# Fitting a minibinder to a DUF2019 protein from Butyricimonas virosa

The chemical problem at this site was a mostly helical surface with aromatic rings scattered among acidic and basic side chains. A binder had to cover the rings while finding partners for nearby charges, since burying an unpaired charge is costly. The target was a DUF2019 domain-containing protein from Butyricimonas virosa, and the binder had 81 residues.

Target sequence: MRKIKNVEDALILFESNVDIIHECSKSGNYRKGNRAYDHVETIVKYLLENNAIESLKTFYESSDLYLRLSAAVYLAPLDSENCYKIIKEIMDADEGWASFDAKYTLKEWSKLSDPKVYDRILAK

Starting binder: VSADLTVTDRYVDEDGYLVVEITDADGDTGYATAKLRGDEYVIRARLPFQPRTYQFEVDASEVESLDDLAEIAIDFYAEAA

Predicted complex (target, then binder):
């Protein structure tokens, strides 16, 4: 992945790589999908290091369900009540991969909304 | 990361996915799901406190039961630790 230039660039890269993850999850192209996850972790680490993780909130209102899900997942450790509601709405829509992923995210909610999530990302 | 892993739940979900939950010595949980696609199972695994998943495939002959999926998940967790 190319160098992240600033927060706005990070948001563009986040959206691009989340889209790749979504398409690869559906098609079974797991190597490309796993690389896109590596990129997302790098982007989230950048946002955390620059005190800009809250910039992901711009995706809360996206019409793209998988992008909304992904933003809510990475914001969960600091905005857990709003993220829980967003993810539950996606699960309850019962539509495709996004709803499946939301279901399993909520099964581990206490762990995925724990501040340790950020510690693990920063350690990478 | 502990090598002391236990299977704390095993089931088939309402969408037909085989599911196992793995718990480490600290009480932290992860999961693996498997769904048959052609002659392979597509497996998705999530480590504790990590929002990402890892996806990979195994021959269908490698997963004849939830116990087989549990072994595959334990091996993945041990290597990822």
């Amino acid at each position: 992945m190319r160098k992240i230039k600033n927060v706005e660039d990070a948001l563009i890269l986040f959206e691009s790589n989340v889209d790749i993850i979504h398409e690869c999850s559906k098609s079974g192209n797991y190597r490309k999908g796993n690389r896109a996850y590596d990129h997302v972790e790098t982007i989230v680490k950048y946002l955390l290091e620059n005190n800009a993780i809250e910039s992901l909130k711009t995706f809360y209102e996206s019409s793209d369900l998988y992008l909304r899900l992904s933003a809510a997942v990475y914001l969960a450790p600091l905005d857990s009540e709003n993220c829980y509601k967003i993810i539950k709405e996606i699960m309850d829509a019962d539509e495709g991969w996004a709803s499946f992923d939301a279901k399993y995210t909520l099964k581990e909610w206490s762990k995925l909304s724990d501040p340790k999530v950020y510690d693990r990302i920063l350690a990478k | 990361v502990s090598a002391d892993l236990t299977v704390t739940d095993r089931y088939v979900d309402e969408d037909g996915y085989l599911v196992v939950e793995i718990t480490d010595a600290d009480g932290d949980t992860g999961y693996a799901t498997a769904k048959l696609r052609g002659d392979e199972y597509v497996i998705r695994a999530r480590l504790p406190f990590q929002p990402r998943t890892y996806q990979f495939e195994v021959d269908a002959s490698e997963v004849e039961s939830l116990d087989d999926l549990a072994e595959i998940a334990i091996d993945f967790y041990a290597e990822a630790a």

The structures were computed, and every change in binding reflects a prediction model's judgment of the interface, not a measurement. Each trial edited the best design so far, called the baseline, and was compared with it.

## 1. p.Thr29Ile

With p.Thr29Ile, in the binder's third strand, the design came out ahead in the prediction and became the baseline. The threonine had hydrogen-bonded to target Glu108, whereas isoleucine used its backbone to bond to target Lys111. Glu108 gained a salt bridge with binder Arg46 and a bond to the backbone of binder Tyr31, and it no longer sat close to the like charge of binder Glu21. The benefit may therefore have come from better surroundings for that acid.

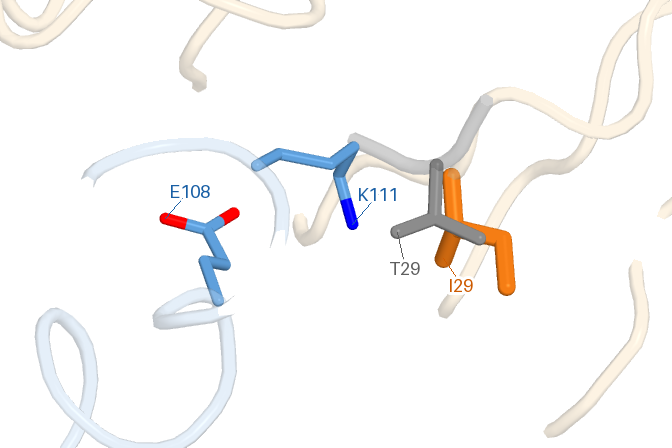
The p.Thr29Ile edit beside target Glu108 and Lys111, with the old side chain gray, the new one orange and target residues blue. Only one of the repeated predictions is pictured each time, with dashes for its possible hydrogen bonds; the text counts only contacts that most of the models share.

## 2. p.Arg52His

The loop edit p.Arg52His came out far behind in the prediction and was discarded. Arginine had formed salt bridges with target Asp38 and Glu41, bonded to the backbone of Asn34 and lain against Tyr37. Histidine, shorter and mostly uncharged, only rested on target Ile21 and Tyr37. The whole binder shifted, losing contacts with target Phe100 and Tyr104, which suggested that the arginine helped hold it in position.

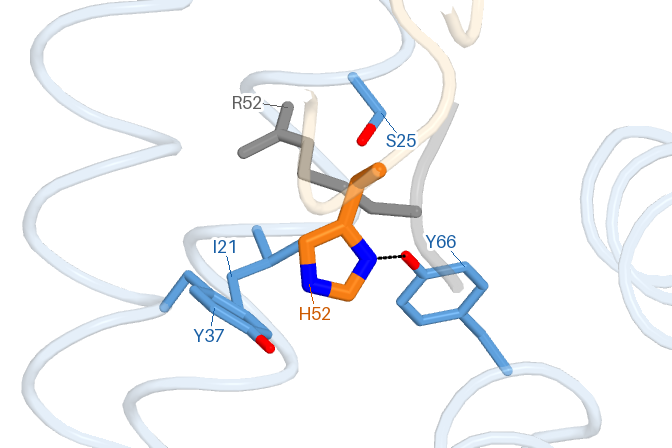
The p.Arg52His edit with target Ile21, Ser25, Tyr37 and Tyr66, the old binder laid onto the new pose.

## 3. p.Arg44Ile and p.Arg52Met

Combining p.Arg44Ile in the fourth strand with p.Arg52Met left the design far behind, so neither was kept. Ile44 retained contact with target Trp97 and reached Phe100, but gave up arginine's salt bridge to Asp101. Met52 settled on target Ile21 and Tyr37 without pairing with the acids, and the binder moved again. Hydrophobic contact apparently could not replace the charge pairs, though each edit's share was unknown.

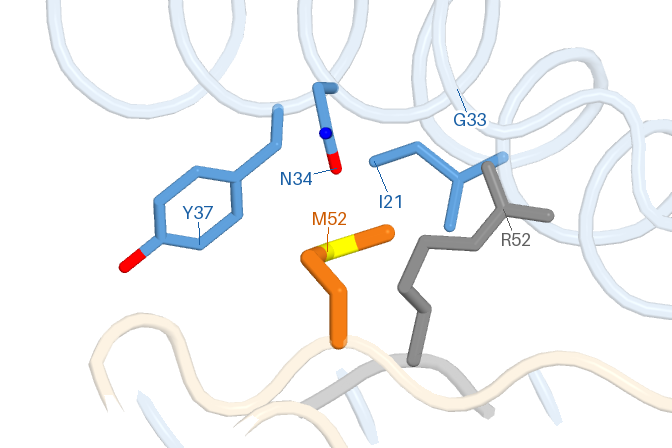
The p.Arg52Met edit with target Ile21, Gly33, Asn34 and Tyr37, the old binder laid onto the new pose.

## 4. p.Ile29Tyr and p.Arg44Val

The variant carrying p.Ile29Tyr and p.Arg44Val finished far behind, and the baseline stood. The model could not place this binder reliably, leaving no new contacts to interpret. Valine removed the charge that had paired with target Asp101, while tyrosine added a large ring near target Lys111. Either change could have been responsible.

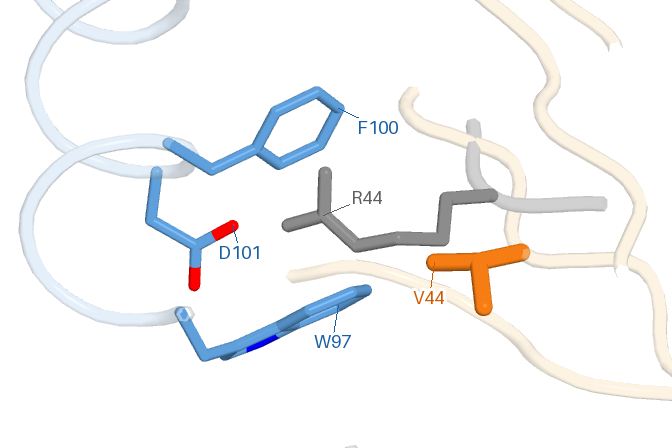
The p.Arg44Val edit with target Trp97, Phe100 and Asp101.

## 5. p.Tyr31Gln and p.Gln55Tyr

Together, p.Tyr31Gln and p.Gln55Tyr came out far behind in the prediction and were dropped. Binder Tyr31 had lain against target Lys107 and Glu108, but glutamine only grazed Tyr104 and Glu108. In the fifth strand, Tyr55 preserved the hydrogen bonds to target Ser25 and Asn34 and added contact with Tyr30 and Tyr37. Losing the ring at 31 looked like the likelier cost, although the binder's Arg46 also let go of target Asp101, and its Thr53 lost a bond to Tyr37.

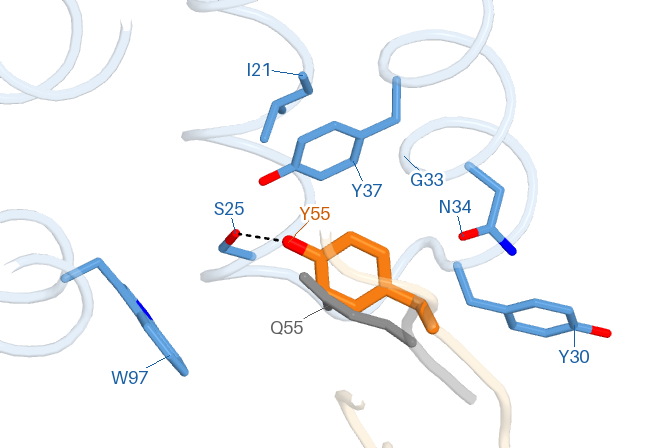
The p.Gln55Tyr edit among target Ile21, Ser25, Tyr30, Gly33, Asn34, Tyr37 and Trp97.

## 6. p.Tyr11Leu and p.Thr53Leu

The prediction was about level after p.Tyr11Leu and p.Thr53Leu, and the baseline was retained. Binder Tyr11, in the first strand, had only brushed target Tyr104 and Lys107, and leucine made no lasting contact. At loop position 53, a hydrogen bond to target Tyr37 gave way to nonpolar contact with the same ring. Both positions seemed to tolerate leucine, unless opposing effects had cancelled.

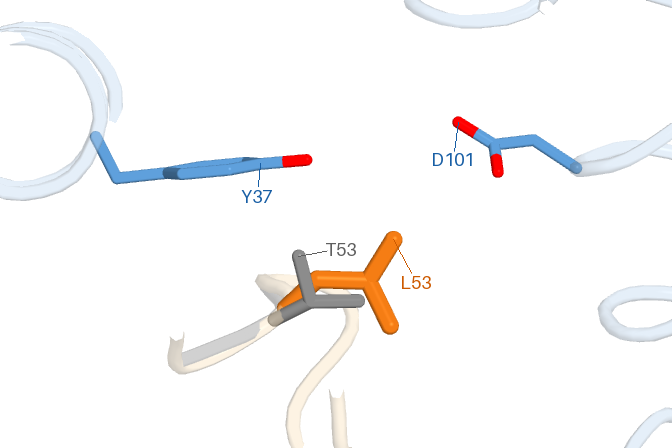
The p.Thr53Leu edit beside target Tyr37 and Asp101.

## 7. p.Asp28Val and p.Gln55Asn

The pair p.Asp28Val and p.Gln55Asn came out ahead in the prediction, and both were carried forward. In the binder's loop, Asp28 had lacked a stable partner, and valine lightly touched target Lys111. Asn55 gave up glutamine's bond to target Ser25, kept the backbone bond to Asn34 and hydrogen-bonded to that residue through its side chain too. The shorter amide may have suited the spacing better, but the edits were not separated.

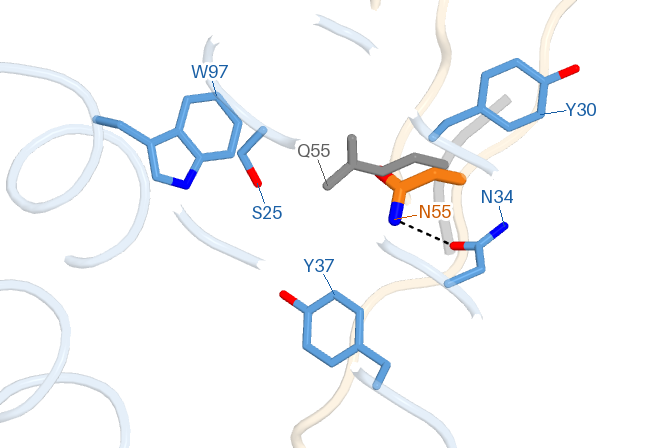
The p.Gln55Asn edit with target Ser25, Tyr30, Asn34, Tyr37 and Trp97.

## 8. p.Tyr17Phe and p.Arg37Phe

Introducing p.Tyr17Phe and p.Arg37Phe put the design ahead, making it the baseline. In the second strand, Tyr17 had rested on target Phe100, and phenylalanine reached Trp97 as well. In the third, binder Arg37 had bonded to the backbone of target Ser25 and Lys26, whereas Phe37 lay across Lys26, Ser27 and Gly28. Glycine leaves backbone exposed for a flat ring to cover, and removing a positive charge beside a lysine may also have helped. Either edit or both could have supplied the gain.

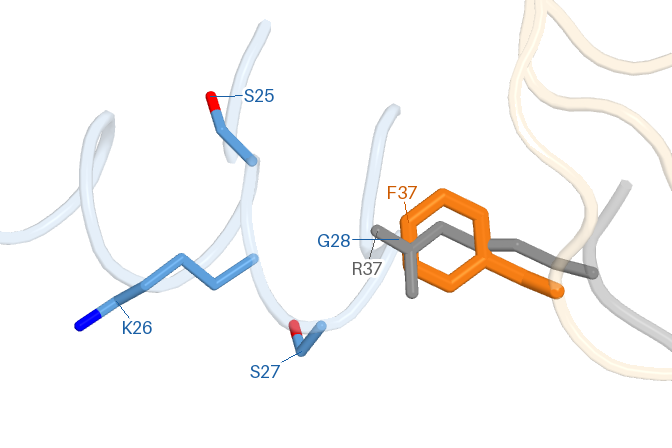
The p.Arg37Phe edit against target Ser25, Lys26, Ser27 and Gly28.

## 9. p.Val28Asp and p.Arg52His

With p.Val28Asp and p.Arg52His, the design fell far behind in the prediction and was set aside. The restored Asp28 formed a salt bridge with target Lys111, replacing valine's backbone bond. His52 stayed against target Tyr37 and Glu41 but lost the salt bridges to Asp38 and Glu41 and the bond to Asn34. Since histidine alone had been so costly in trial 2, it was the probable cause.

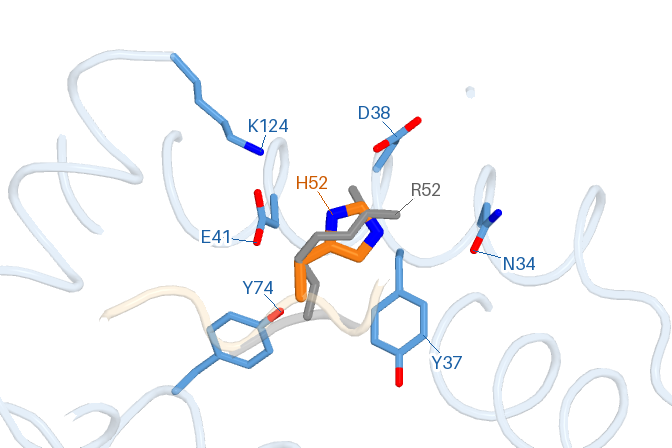
The p.Arg52His edit with target Asn34, Tyr37, Asp38, Glu41, Tyr74 and Lys124.

## 10. p.Gln50Arg and p.Thr53Gly

The loop edits p.Gln50Arg and p.Thr53Gly came out behind in the prediction and were not adopted. Like the glutamine, Arg50 only skimmed target Leu112 and Arg120, now with a light touch on Glu41. Gly53 lost threonine's hold on target Tyr37, and binder Arg52 lost its salt bridge to Glu41. Glycine may have loosened the loop, or the added arginine may have disturbed its neighbor.

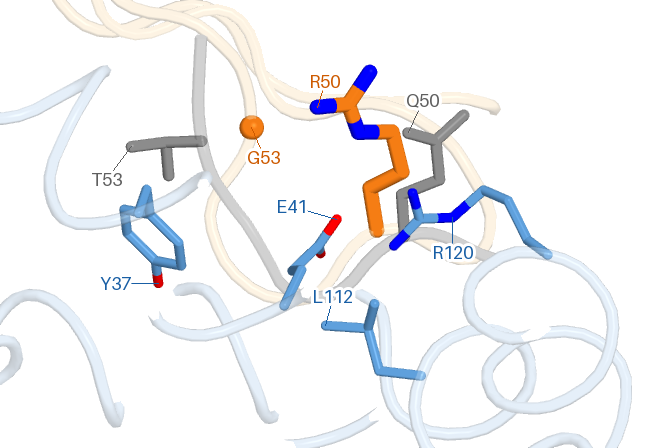
The p.Gln50Arg and p.Thr53Gly edits with target Tyr37, Glu41, Leu112 and Arg120.

## 11. p.Glu79Ala

The edit p.Glu79Ala left the prediction essentially unchanged and was not kept. This position lay in the binder's helix, where neither glutamate nor alanine held any contact with the target, so its charge probably mattered little to the interface.

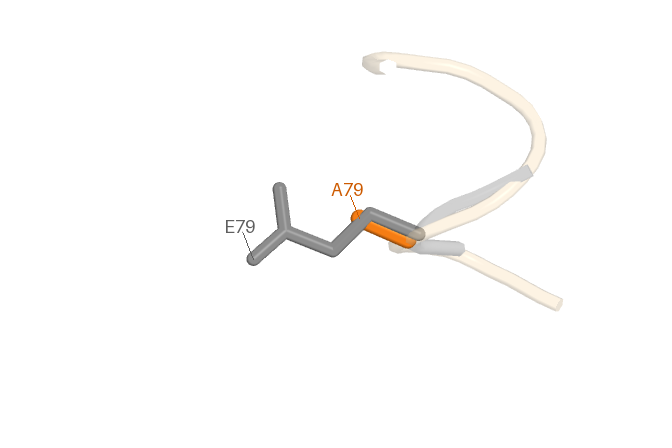
The p.Glu79Ala edit, with no target residue close enough to draw.

## 12. p.Phe56Ala

On its own, p.Phe56Ala put the design far behind, and phenylalanine stayed. Both side chains made only glancing contact with target Tyr30, so direct contacts did not explain the size of the drop. Binder Val42 did lose its contact with Tyr30, hinting that the fifth-strand ring supported neighboring parts of the binder.

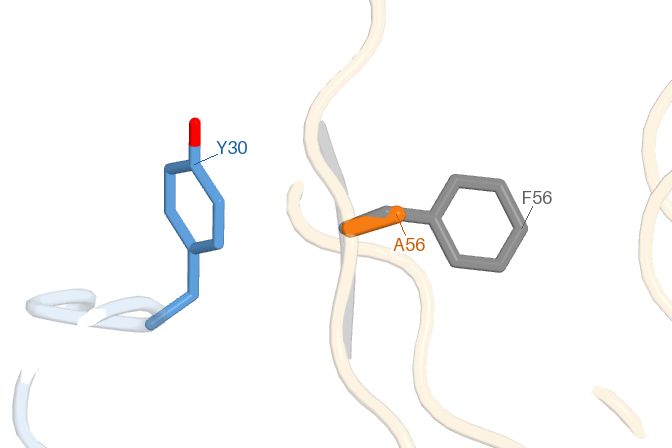
The p.Phe56Ala edit near target Tyr30.

## 13. p.Gln50Arg and p.Arg52His

Pairing p.Gln50Arg with p.Arg52His came out far behind in the prediction, leaving the baseline in place. Arg50 now formed a salt bridge with target Glu41 and leaned on Arg120. His52 again touched target Tyr37 and Glu41 without arginine's links to Asp38 and Asn34. A nearby positive charge thus seemed a poor substitute for one at position 52.

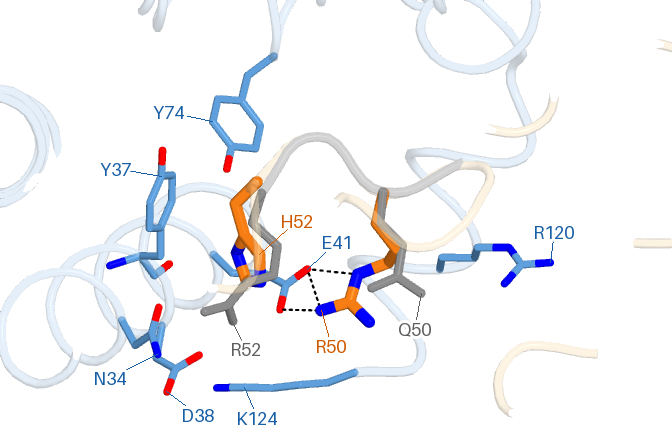
The p.Arg52His and p.Gln50Arg edits with target Asn34, Tyr37, Asp38, Glu41, Tyr74, Arg120 and Lys124.

## 14. p.Tyr31Phe and p.Arg46Lys

After p.Tyr31Phe and p.Arg46Lys, the design came out behind and was discarded. Phe31 still covered target Tyr104, Lys107 and Glu108, though the backbone bond to Glu108 disappeared. In its loop, Arg46 had bridged target Asp101 and Glu108, bonded to Thr105 and touched Leu112, while lysine held none of these. Arginine's broad guanidinium group can engage several partners at once, which made its loss the likelier explanation.

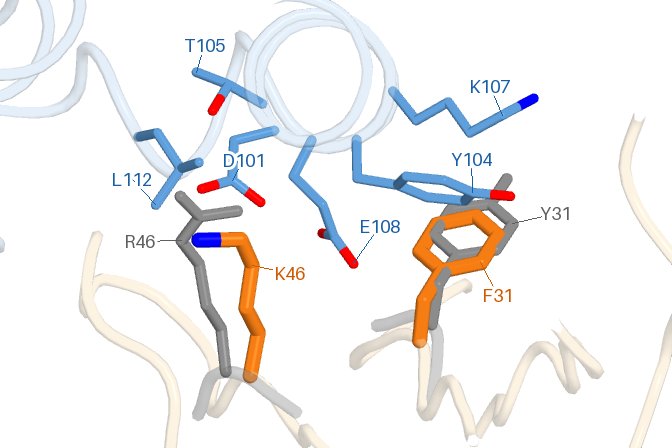
The p.Tyr31Phe and p.Arg46Lys edits with target Asp101, Tyr104, Thr105, Lys107, Glu108 and Leu112.

## 15. p.Phe17Tyr and p.Phe37Glu

The design with p.Phe17Tyr and p.Phe37Glu landed far behind in the prediction, and both phenylalanines were retained. Neither new side chain kept hold of the target, and binder Arg44 lost its salt bridge to target Asp101. Tyr17 had sat against target Phe100 in earlier baselines, so suspicion fell more on Glu37, an acid replacing the ring that had covered target Lys26 to Gly28.

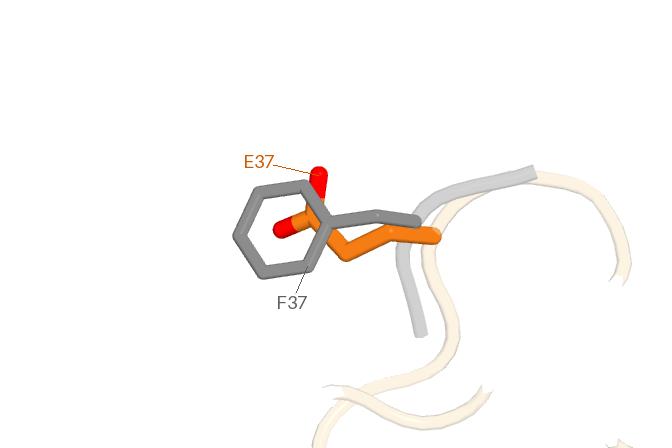
The p.Phe37Glu edit, with the old binder laid onto the new pose and no target residue close enough to draw.

## 16. p.Tyr11Pro

The edit p.Tyr11Pro came out behind in the prediction and was dropped. Proline lost tyrosine's faint contact with target Tyr104 and Lys107, but so had leucine in trial 6, without evident cost. More plausibly, proline distorted the first strand, as it lacks a backbone NH. Consistent with that, binder Asp15 lost its salt bridge to target Lys103, and binder Thr33 parted from Tyr104.

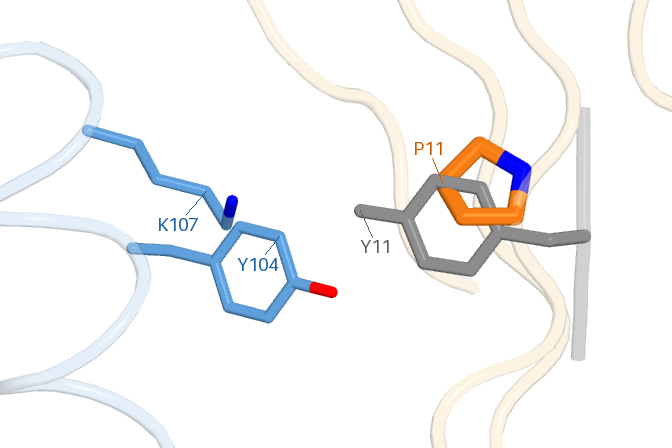
The p.Tyr11Pro edit near target Tyr104 and Lys107.

## What the predictions favored

The best design was the baseline from trial 8, carrying p.Tyr17Phe, p.Asp28Val, p.Thr29Ile, p.Arg37Phe and p.Gln55Asn. It came out far ahead of the start in the prediction, with a confidently modelled interface.

Final binder: VSADLTVTDRYVDEDGFLVVEITDADGVIGYATAKLFGDEYVIRARLPFQPRTYNFEVDASEVESLDDLAEIAIDFYAEAA

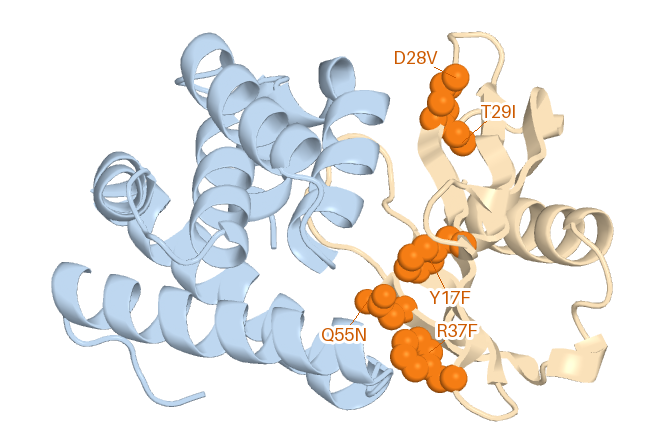
The final complex, with the target pale blue, the binder pale orange and side chains that differ from the start shown as orange spheres.

The predictions favored arginines facing the target's acids. The clearest case was binder Arg52 at Asp38 and Glu41, with support from paired edits for Arg46 at Asp101 and Glu108 and for Arg44 at Asp101.

They also favored aromatic rings on the binder's strands: Phe17 on target Trp97 and Phe100, Tyr31 along Tyr104 to Glu108, Phe37 over Lys26 to Gly28, and Phe56, probably as internal support. Branched nonpolar residues at binder positions 28 and 29 and a short amide at 55 accompanied gains, though only Ile29 was isolated. The binder's acids at 13 to 15 faced target Lys103, and its Phe49 and Pro51 covered the area around target Lys116 and Val117, but none of these was tested.

The changes to avoid, by these predictions, were replacing the interface arginines, even with lysine, trading rings at 31, 37 or 56 for polar or small side chains, and putting proline at 11. Glycine at 53 was also suspect.